Designing a minibinder against a winged helix-turn-helix regulator

A surface rich in lysine, arginine, serine and glutamine is awkward to bind. Its polar groups are already well served by water, so a partner must replace the hydrogen bonds it displaces while making use of whatever nonpolar surface lies between them. That was the problem posed by this site on a winged helix-turn-helix transcriptional regulator from Oceanipulchritudo coccoides.

The target sequence, possibly one domain of the protein, was: MMRLLSHPERLKILCHLGVEGELNVGEILKRIPLSGSALSQHLAKLRKEGLVQTRKDRQTIYYRVGREDVMEILATLHGLYCEN

The starting design was a helical minibinder of 94 residues: MSEEEKEEKREILIQIVRKHIAGARKSGFDLDEDIPIIAQTILAEFARLTGSPDPEANIDKYSDYLEEIVRLIAEERPDAEIDKKAKEFLEAQQ

Here is the predicted structure of the unmutated complex.
Amino acid sequence: MMRLLSHPERLKILCHLGVEGELNVGEILKRIPLSGSALSQHLAKLRKEGLVQTRKDRQTIYYRVGREDVMEILATLHGLYCEN
Amino acid sequence: MSEEEKEEKREILIQIVRKHIAGARKSGFDLDEDIPIIAQTILAEFARLTGSPDPEANIDKYSDYLEEIVRLIAEERPDAEIDKKAKEFLEAQQ
């Protein structure tokens, strides 16, 4: 949790995924003002840490929040971090 | 698309790929495992920078091209091989 709060961009990614369920990378880029390179690095870190999971539909990769405890924390923090 | 536009877009594409690879290496990223993720992010960024149509409708068509281009550049293959695959990608978008 402490590492997540020290990375506000990663928290915002998780918030959008938590609210919308699943998003592909193009959809995430439309919602968050990050370069493609920065987003790719954040998503890979989040996936490696188990905070997001991927699902493949044909070739398209979709991301979702990968842990229930993270979902509960996001629901608690929603108004403070996810909407800003 | 004119040959000058193809050349300009090819240079943009290769620059984007090199930035992604450099960033991935700094982050301790497993480049081989993460190539599909990197390729799809590049396709989205390339489409945004060049004004191309929504890449989500064409991910199935283009992912293999971008994955190969990423592999060629990450393995430091000769520029001629990279340029050939990048040209094939741009022609597939016609």
């Amino acid at each position: 949790m402490m590492r997540l709060l020290s990375h506000p961009e990663r928290l915002k990614i998780l918030c959008h995924l938590g609210v919308e369920g699943e998003l592909n990378v193009g959809e995430i880029l439309k919602r968050i003002p990050l370069s493609g390179s920065a987003l790719s690095q954040h998503l890979a870190k989040l996936r490696k840490e188990g905070l997001v999971q991927t699902r493949k539909d044909r070739q398209t990769i979709y991301y979702r929040v990968g842990r229930e405890d993270v979902m509960e924390i996001l629901a608690t923090l929603h108004g403070l971090y996810c909407e800003n | 698309m004119s040959e000058e536009e193809k050349e300009e877009k090819r240079e943009i594409l290769i620059q984007i790929v090199r930035k992604h690879i450099a960033g991935a290496r700094k982050s301790g990223f497993d480049l081989d495992e993460d190539i599909p993720i990197i390729a799809q992010t590049i396709l989205a960024e390339f489409a945004r920078l060049t004004g191309s149509p929504d890449p989500e409708a064409n991910i199935d068509k283009y992912s293999d091209y971008l994955e190969e281009i990423v592999r060629l550049i990450a393995e430091e293959r000769p520029d001629a091989e990279i340029d050939k695959k990048a040209k094939e990608f741009l022609e597939a978008q016609q």

All structures and binding outcomes described here were computed, and none was measured. A script chose the mutations, making each mutant from the current lead, the best design up to that point, against which it was then compared.

The first mutant combined E45V in the binder's second helix with D60E in its third, and scored below the starting design. Neither protein could be placed reliably on the target, so there were no contacts to explain the difference.

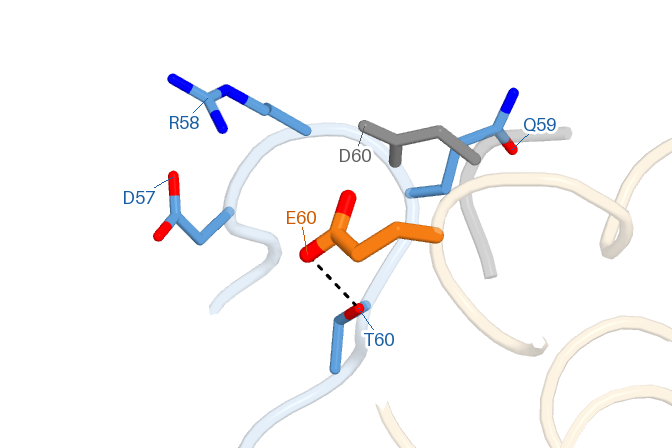
Binder mutation D60E near target D57, R58, Q59 and T60, with the old side chain in gray, the new one in orange and target residues in blue. In every panel, a dashed line is a polar contact in that particular model; the text counts only contacts that most of the models share.

A24Y in helix 1 and S63A in helix 3 together scored above the start, and this mutant became the current lead. It had a defined pose, with Y24 lying against target S40 and A44, and A63 against target Q59. The ring offered more surface to bury and the alanine removed a hydroxyl that is costly to desolvate, so either could have helped.

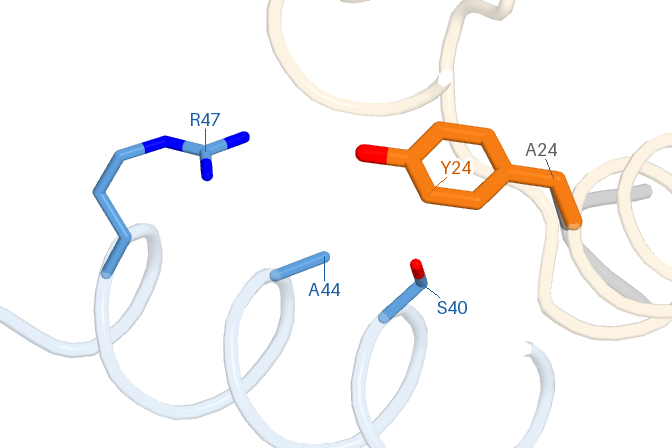
Binder mutation A24Y with target S40, A44 and R47.

The pair E45Q and E56S was predicted to destabilize the complex and was dropped. Both glutamates had hydrogen-bonded to the target backbone, E45 at G36 and E56, from helix 3, at E27. Q45 kept its packing but lost the bond, while the short S56 only grazed target N24. Either lost bond might have contributed.

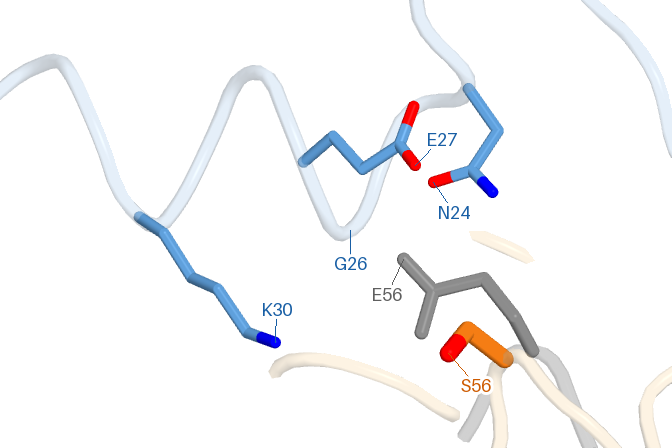
Binder mutation E56S with target N24, G26, E27 and K30.

Q40I and T41E, neighbours in helix 2, scored far below the current lead. Q40 had hydrogen-bonded to the backbone of target Q59 and I61, and T41 had rested on target V25 and G36 while bonding to S40. The mutant had no dependable pose. Isoleucine's side chain cannot form hydrogen bonds, and glutamate probably brought charge into a snug spot, but the two effects could not be separated.

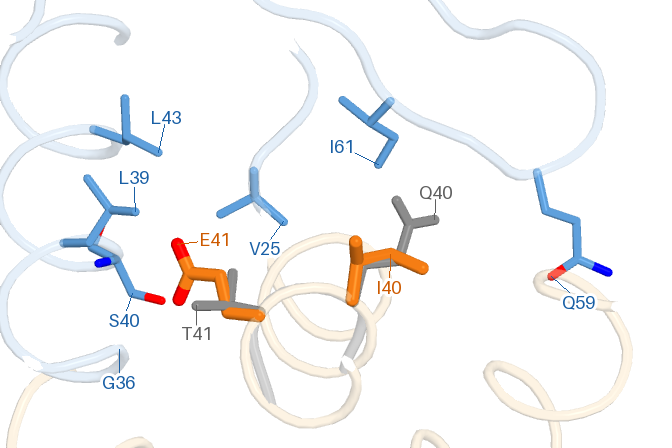
Binder mutations Q40I and T41E, laid onto the earlier pose, with target V25, G36, S40, Q59 and I61.

With P36I in helix 2 and D54G in the following loop, the design was inferior by the score. Both positions were peripheral: I36 only brushed target K56 and I61, and G54 gave up a faint contact with target K30. Helix 3 contacts also changed, with binder I59 leaving target T60 and binder D60 shifting its packing from target R58 to Q59. Altered backbone flexibility may have been responsible.

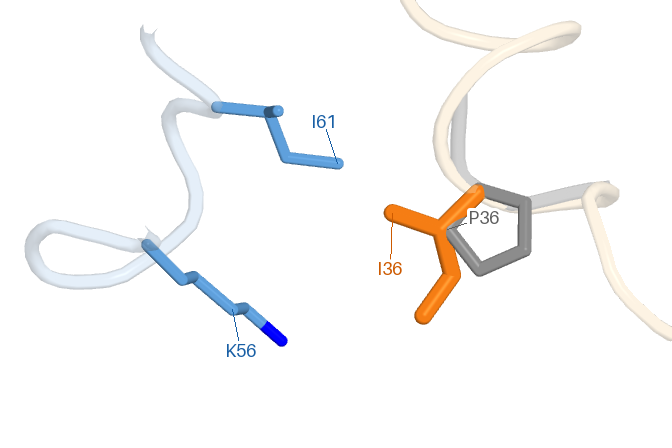
Binder mutation P36I with target K56 and I61.

Q40N and I59V were predicted to stabilize the complex, and both were carried forward. Each shortened a side chain by one carbon. N40 preserved the bonds to the backbone of target Q59 and I61, and V59 still sat against target Q59 and T60, although binder E56 lost its backbone bond to target E27. A more comfortable fit was plausible, but the contacts showed no clear cause.

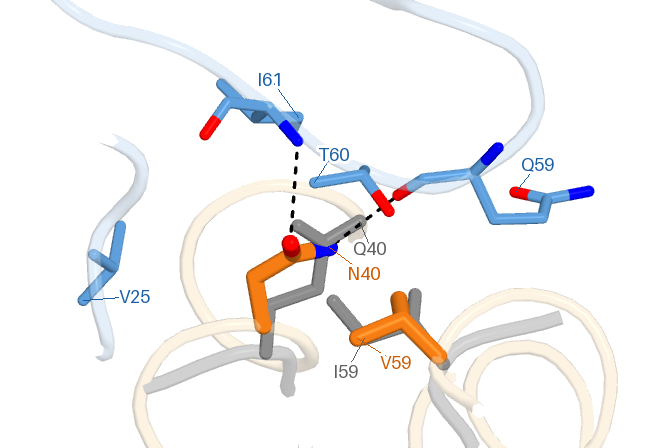
Binder mutations Q40N and I59V with target V25, Q59, T60 and I61.

The helix 2 mutations D34M and I37F proved far inferior by the score. D34 had formed a salt bridge with target R47, and I37 had nestled against target R47 and I61. With the charge removed and a bulky ring added nearby, the binder no longer docked convincingly, which could reflect the lost ion pair, crowding or both.

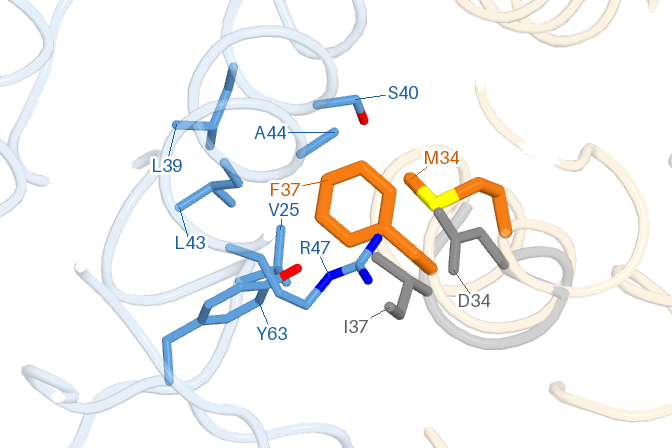
Binder mutations I37F and D34M, laid onto the earlier pose, with target V25, L43, R47 and Y63 among the residues drawn.

At the same positions, D34E and I37T scored about level with the current lead, which was retained. E34 maintained the salt bridge to target R47. The smaller T37 made only glancing contact with target I61 and Y63, while binder Y24 gained hydrogen bonds to target S40. This patch seemed tolerant when the acid was kept and position 37 did not grow.

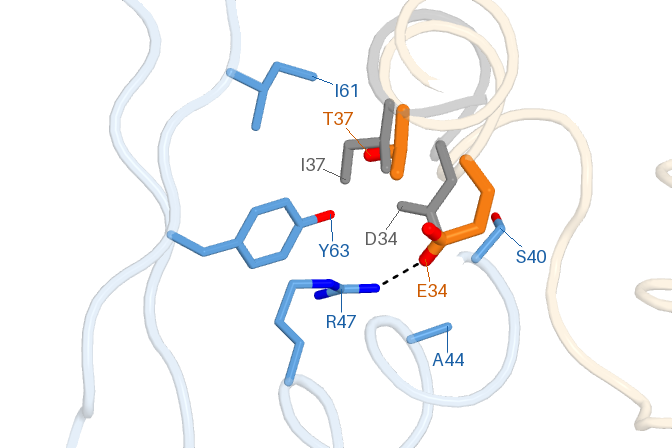
Binder mutations I37T and D34E with target S40, A44, R47, I61 and Y63.

F29L, in the loop after helix 1, and V59H left the score essentially unchanged and were not adopted. Leucine covered target A44, K45 and K48 as phenylalanine had, and also reached Q41, whereas H59 lost most of the packing against target Q59 and T60. A gain and a loss may have cancelled.

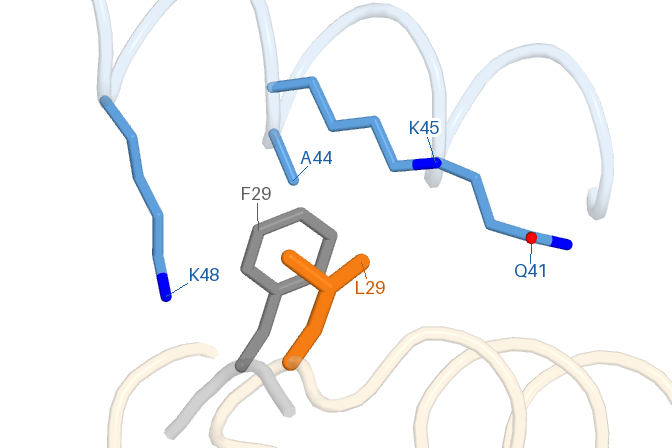
Binder mutation F29L with target Q41, A44, K45 and K48.

E45R with R48Q, both in helix 2, scored below the current lead. R45 still touched target G36 but no longer bonded to its backbone, and Q48 only skimmed target L29, where the arginine had packed. Binder H20 also moved its backbone hydrogen bond from target S37 to G36. Replacing an acid with a base was probably unhelpful against a site already rich in positive charge.

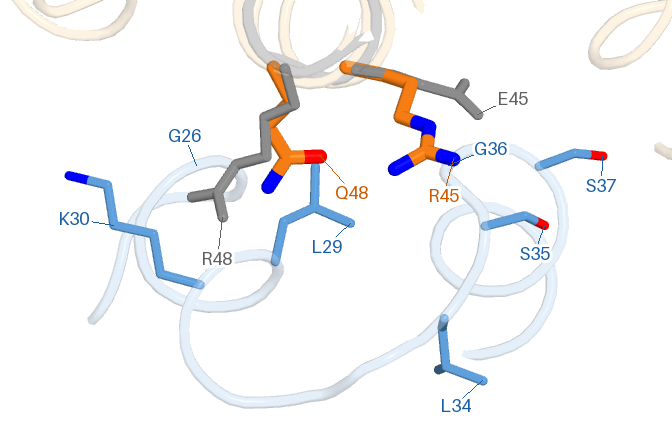
Binder mutations E45R and R48Q with target L29, K30, L34, G36 and S37.

On its own, Y24P was predicted to destabilize the complex greatly. The tyrosine's contact with target A44 vanished, and the damage spread: binder K19 lost its packing on target S37, binder S27 its hydrogen bond to target Q41, and binder F29 its contact with target K45. Proline lacks the amide hydrogen that a helix needs, so it likely distorted helix 1 as well as removing the ring.

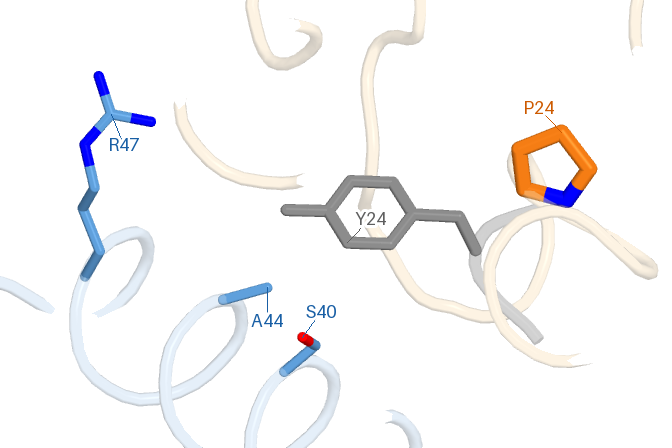
Binder mutation Y24P with target S40, A44 and R47.

D64F and E67K in helix 3 scored far below the current lead. D64 had hydrogen-bonded to target Q59, which E67 only just reached, and the mutant could not be positioned with any certainty. The lost bond, the added ring and the shift toward positive charge were all possible causes.

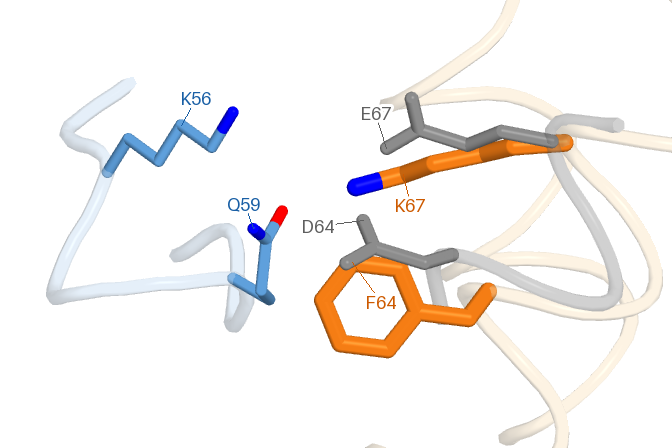
Binder mutations D64F and E67K, laid onto the earlier pose, with target K56 and Q59.

The combination of F29Y and D64N was neither superior nor inferior by the score, and was set aside. Y29 stayed on target A44 and K45 but left K48, and N64 kept only a light touch on target Q59. Meanwhile binder E56 gained a salt bridge to target K30. The D64 hydrogen bond thus appeared dispensable here, making its loss alone an unlikely explanation for the previous result.

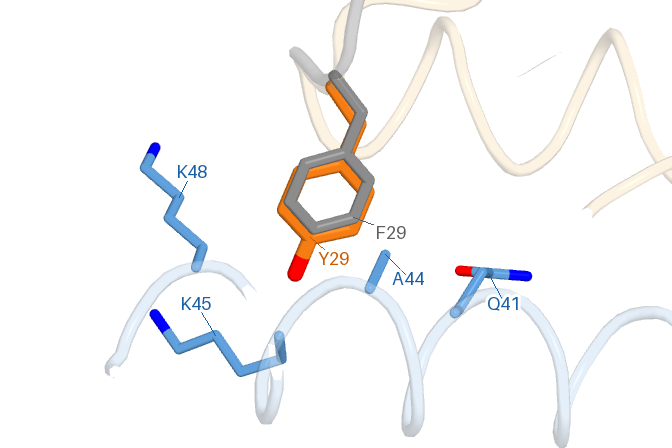
Binder mutation F29Y with target Q41, A44, K45 and K48.

R48Q alone scored about the same as the current lead, so the arginine stayed. Glutamine packed against target L29 in its place, and binder E56 picked up bonds to target E27 and K30. Since this mutation was harmless in the same background, the earlier setback with E45R and R48Q pointed to E45R, alone or in combination.

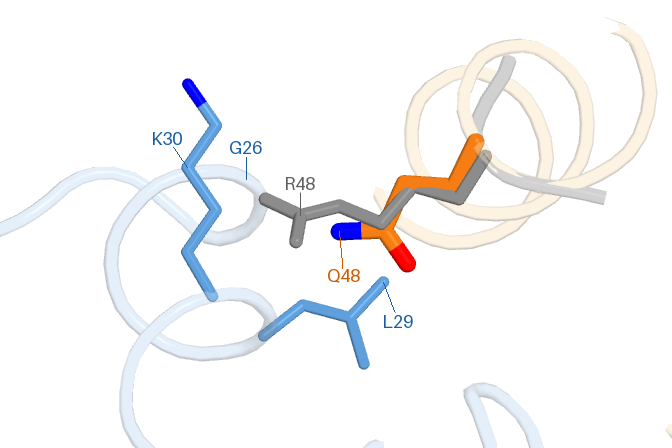
Binder mutation R48Q with target G26, L29 and K30.

H20Q in helix 1, together with I37T, was superior by the score and gave a new current lead. H20 had lain against target G36 and S37, bonding to the S37 backbone. Q20 instead bonded to both the backbone of target G36 and to target S40, a bridging role suited to a flexible amide. T37 kept contact with target I61 but not R47, and gains elsewhere included a salt bridge from binder E56 to target K30. I37T had earlier been part of a neutral pair, which hinted at glutamine as the cause without establishing it.

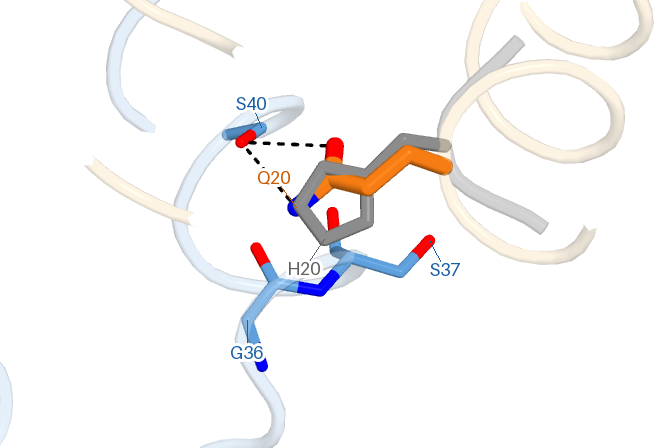
Binder mutation H20Q with target G36, S37 and S40.

F29L, this time by itself, was predicted to stabilize the complex and was kept in the current lead. Leucine touched the same target residues as phenylalanine, namely Q41, A44, K45 and K48, so the contacts alone did not explain the gain. It may have fitted better over the alanine and the aliphatic stems of the lysines. Its earlier neutral showing could have reflected V59H or the different background.

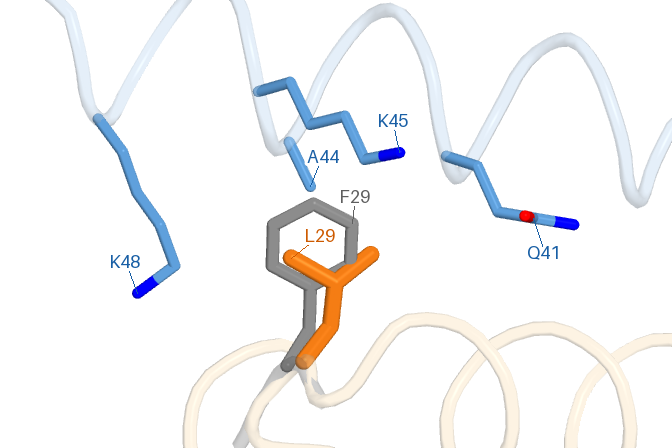
Binder mutation F29L with target Q41, A44, K45 and K48.

E3K, early in helix 1, and E56P made no appreciable difference to the score and were not retained. Position 3 lay away from the target with either side chain. Proline gave up the glutamate's packing on target G26 and its salt bridge to target K30, but binder D54 took over that lysine, perhaps compensating.

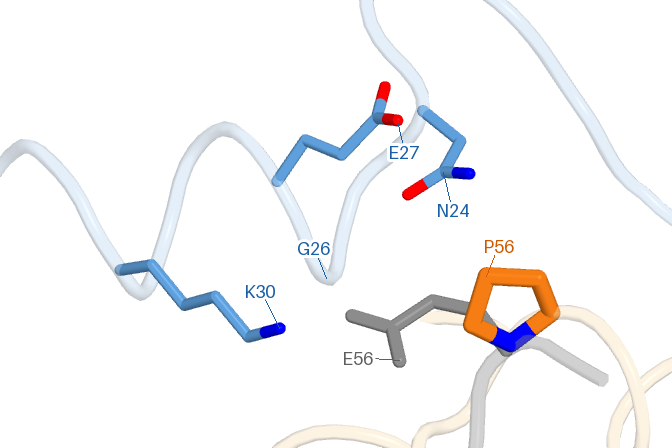
Binder mutation E56P with target N24, G26, E27 and K30.

Paired with D54I, E3K scored far below the current lead. Neither position held a lasting contact with the target before or after, so direct interactions offered no explanation. Elsewhere some packing was gained, but binder K19, N40 and R48 lost contacts with target S37, V25 and L29, respectively. Because E3K had just been tolerated, suspicion fell on D54I, which may have disturbed the loop between helices 2 and 3.

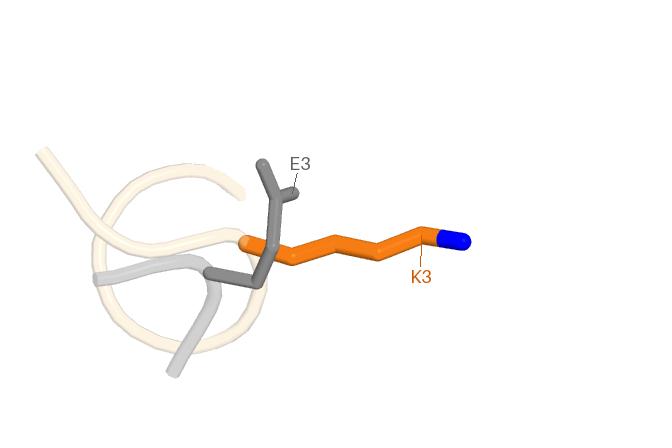
Binder mutation E3K, with no target residue close enough to be drawn.

The best design overall was the one produced by the lone F29L mutation. It carried H20Q, A24Y, F29L, I37T, Q40N, I59V and S63A, scored far above the start and had a confidently predicted interface.

Its sequence was: MSEEEKEEKREILIQIVRKQIAGYRKSGLDLDEDIPTIANTILAEFARLTGSPDPEANVDKYADYLEEIVRLIAEERPDAEIDKKAKEFLEAQQ

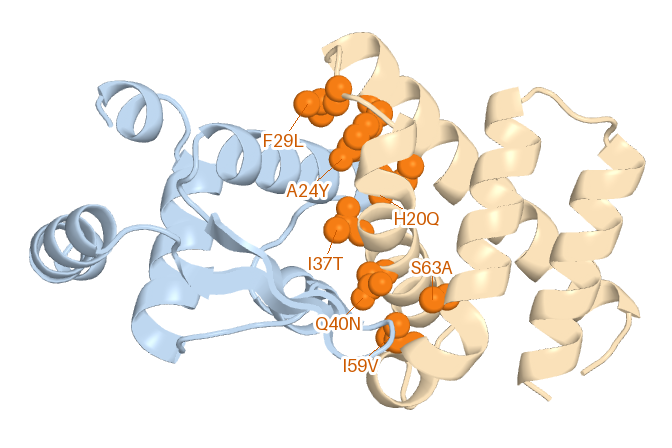
The whole final complex, with the target in pale blue, the binder in pale orange and side chains that differ from the start as orange spheres.

Taken together, the predictions favored a binder that satisfied the target's exposed backbone and small polar groups. At the centre, that meant an amide at binder position 40 for the backbone of target Q59 and I61, and glutamine at 20, threonine at 41 and glutamate at 45 around target G36 and S40. Packing came from tyrosine at 24 and leucine at 29 along the target helix running through S40 to K48, and from compact side chains at 37, 59 and 63 against target Q59 to I61. Binder acids E33, D34, E56 and D60 paired with target K48, R47, K30 and R58, respectively, although position 34 accepted either acid and E56 appeared replaceable.

The predictions disfavored proline at binder position 24, and every mutant that removed the glutamate at 45 or the loop aspartate at 54. They also went strongly against a hydrophobic residue at 40 combined with a charge at 41, loss of the acid at 34 combined with a ring at 37, and a ring at 64 combined with a base at 67. Apart from the proline, these warnings came from paired mutations, so they apply most securely to the combinations tried.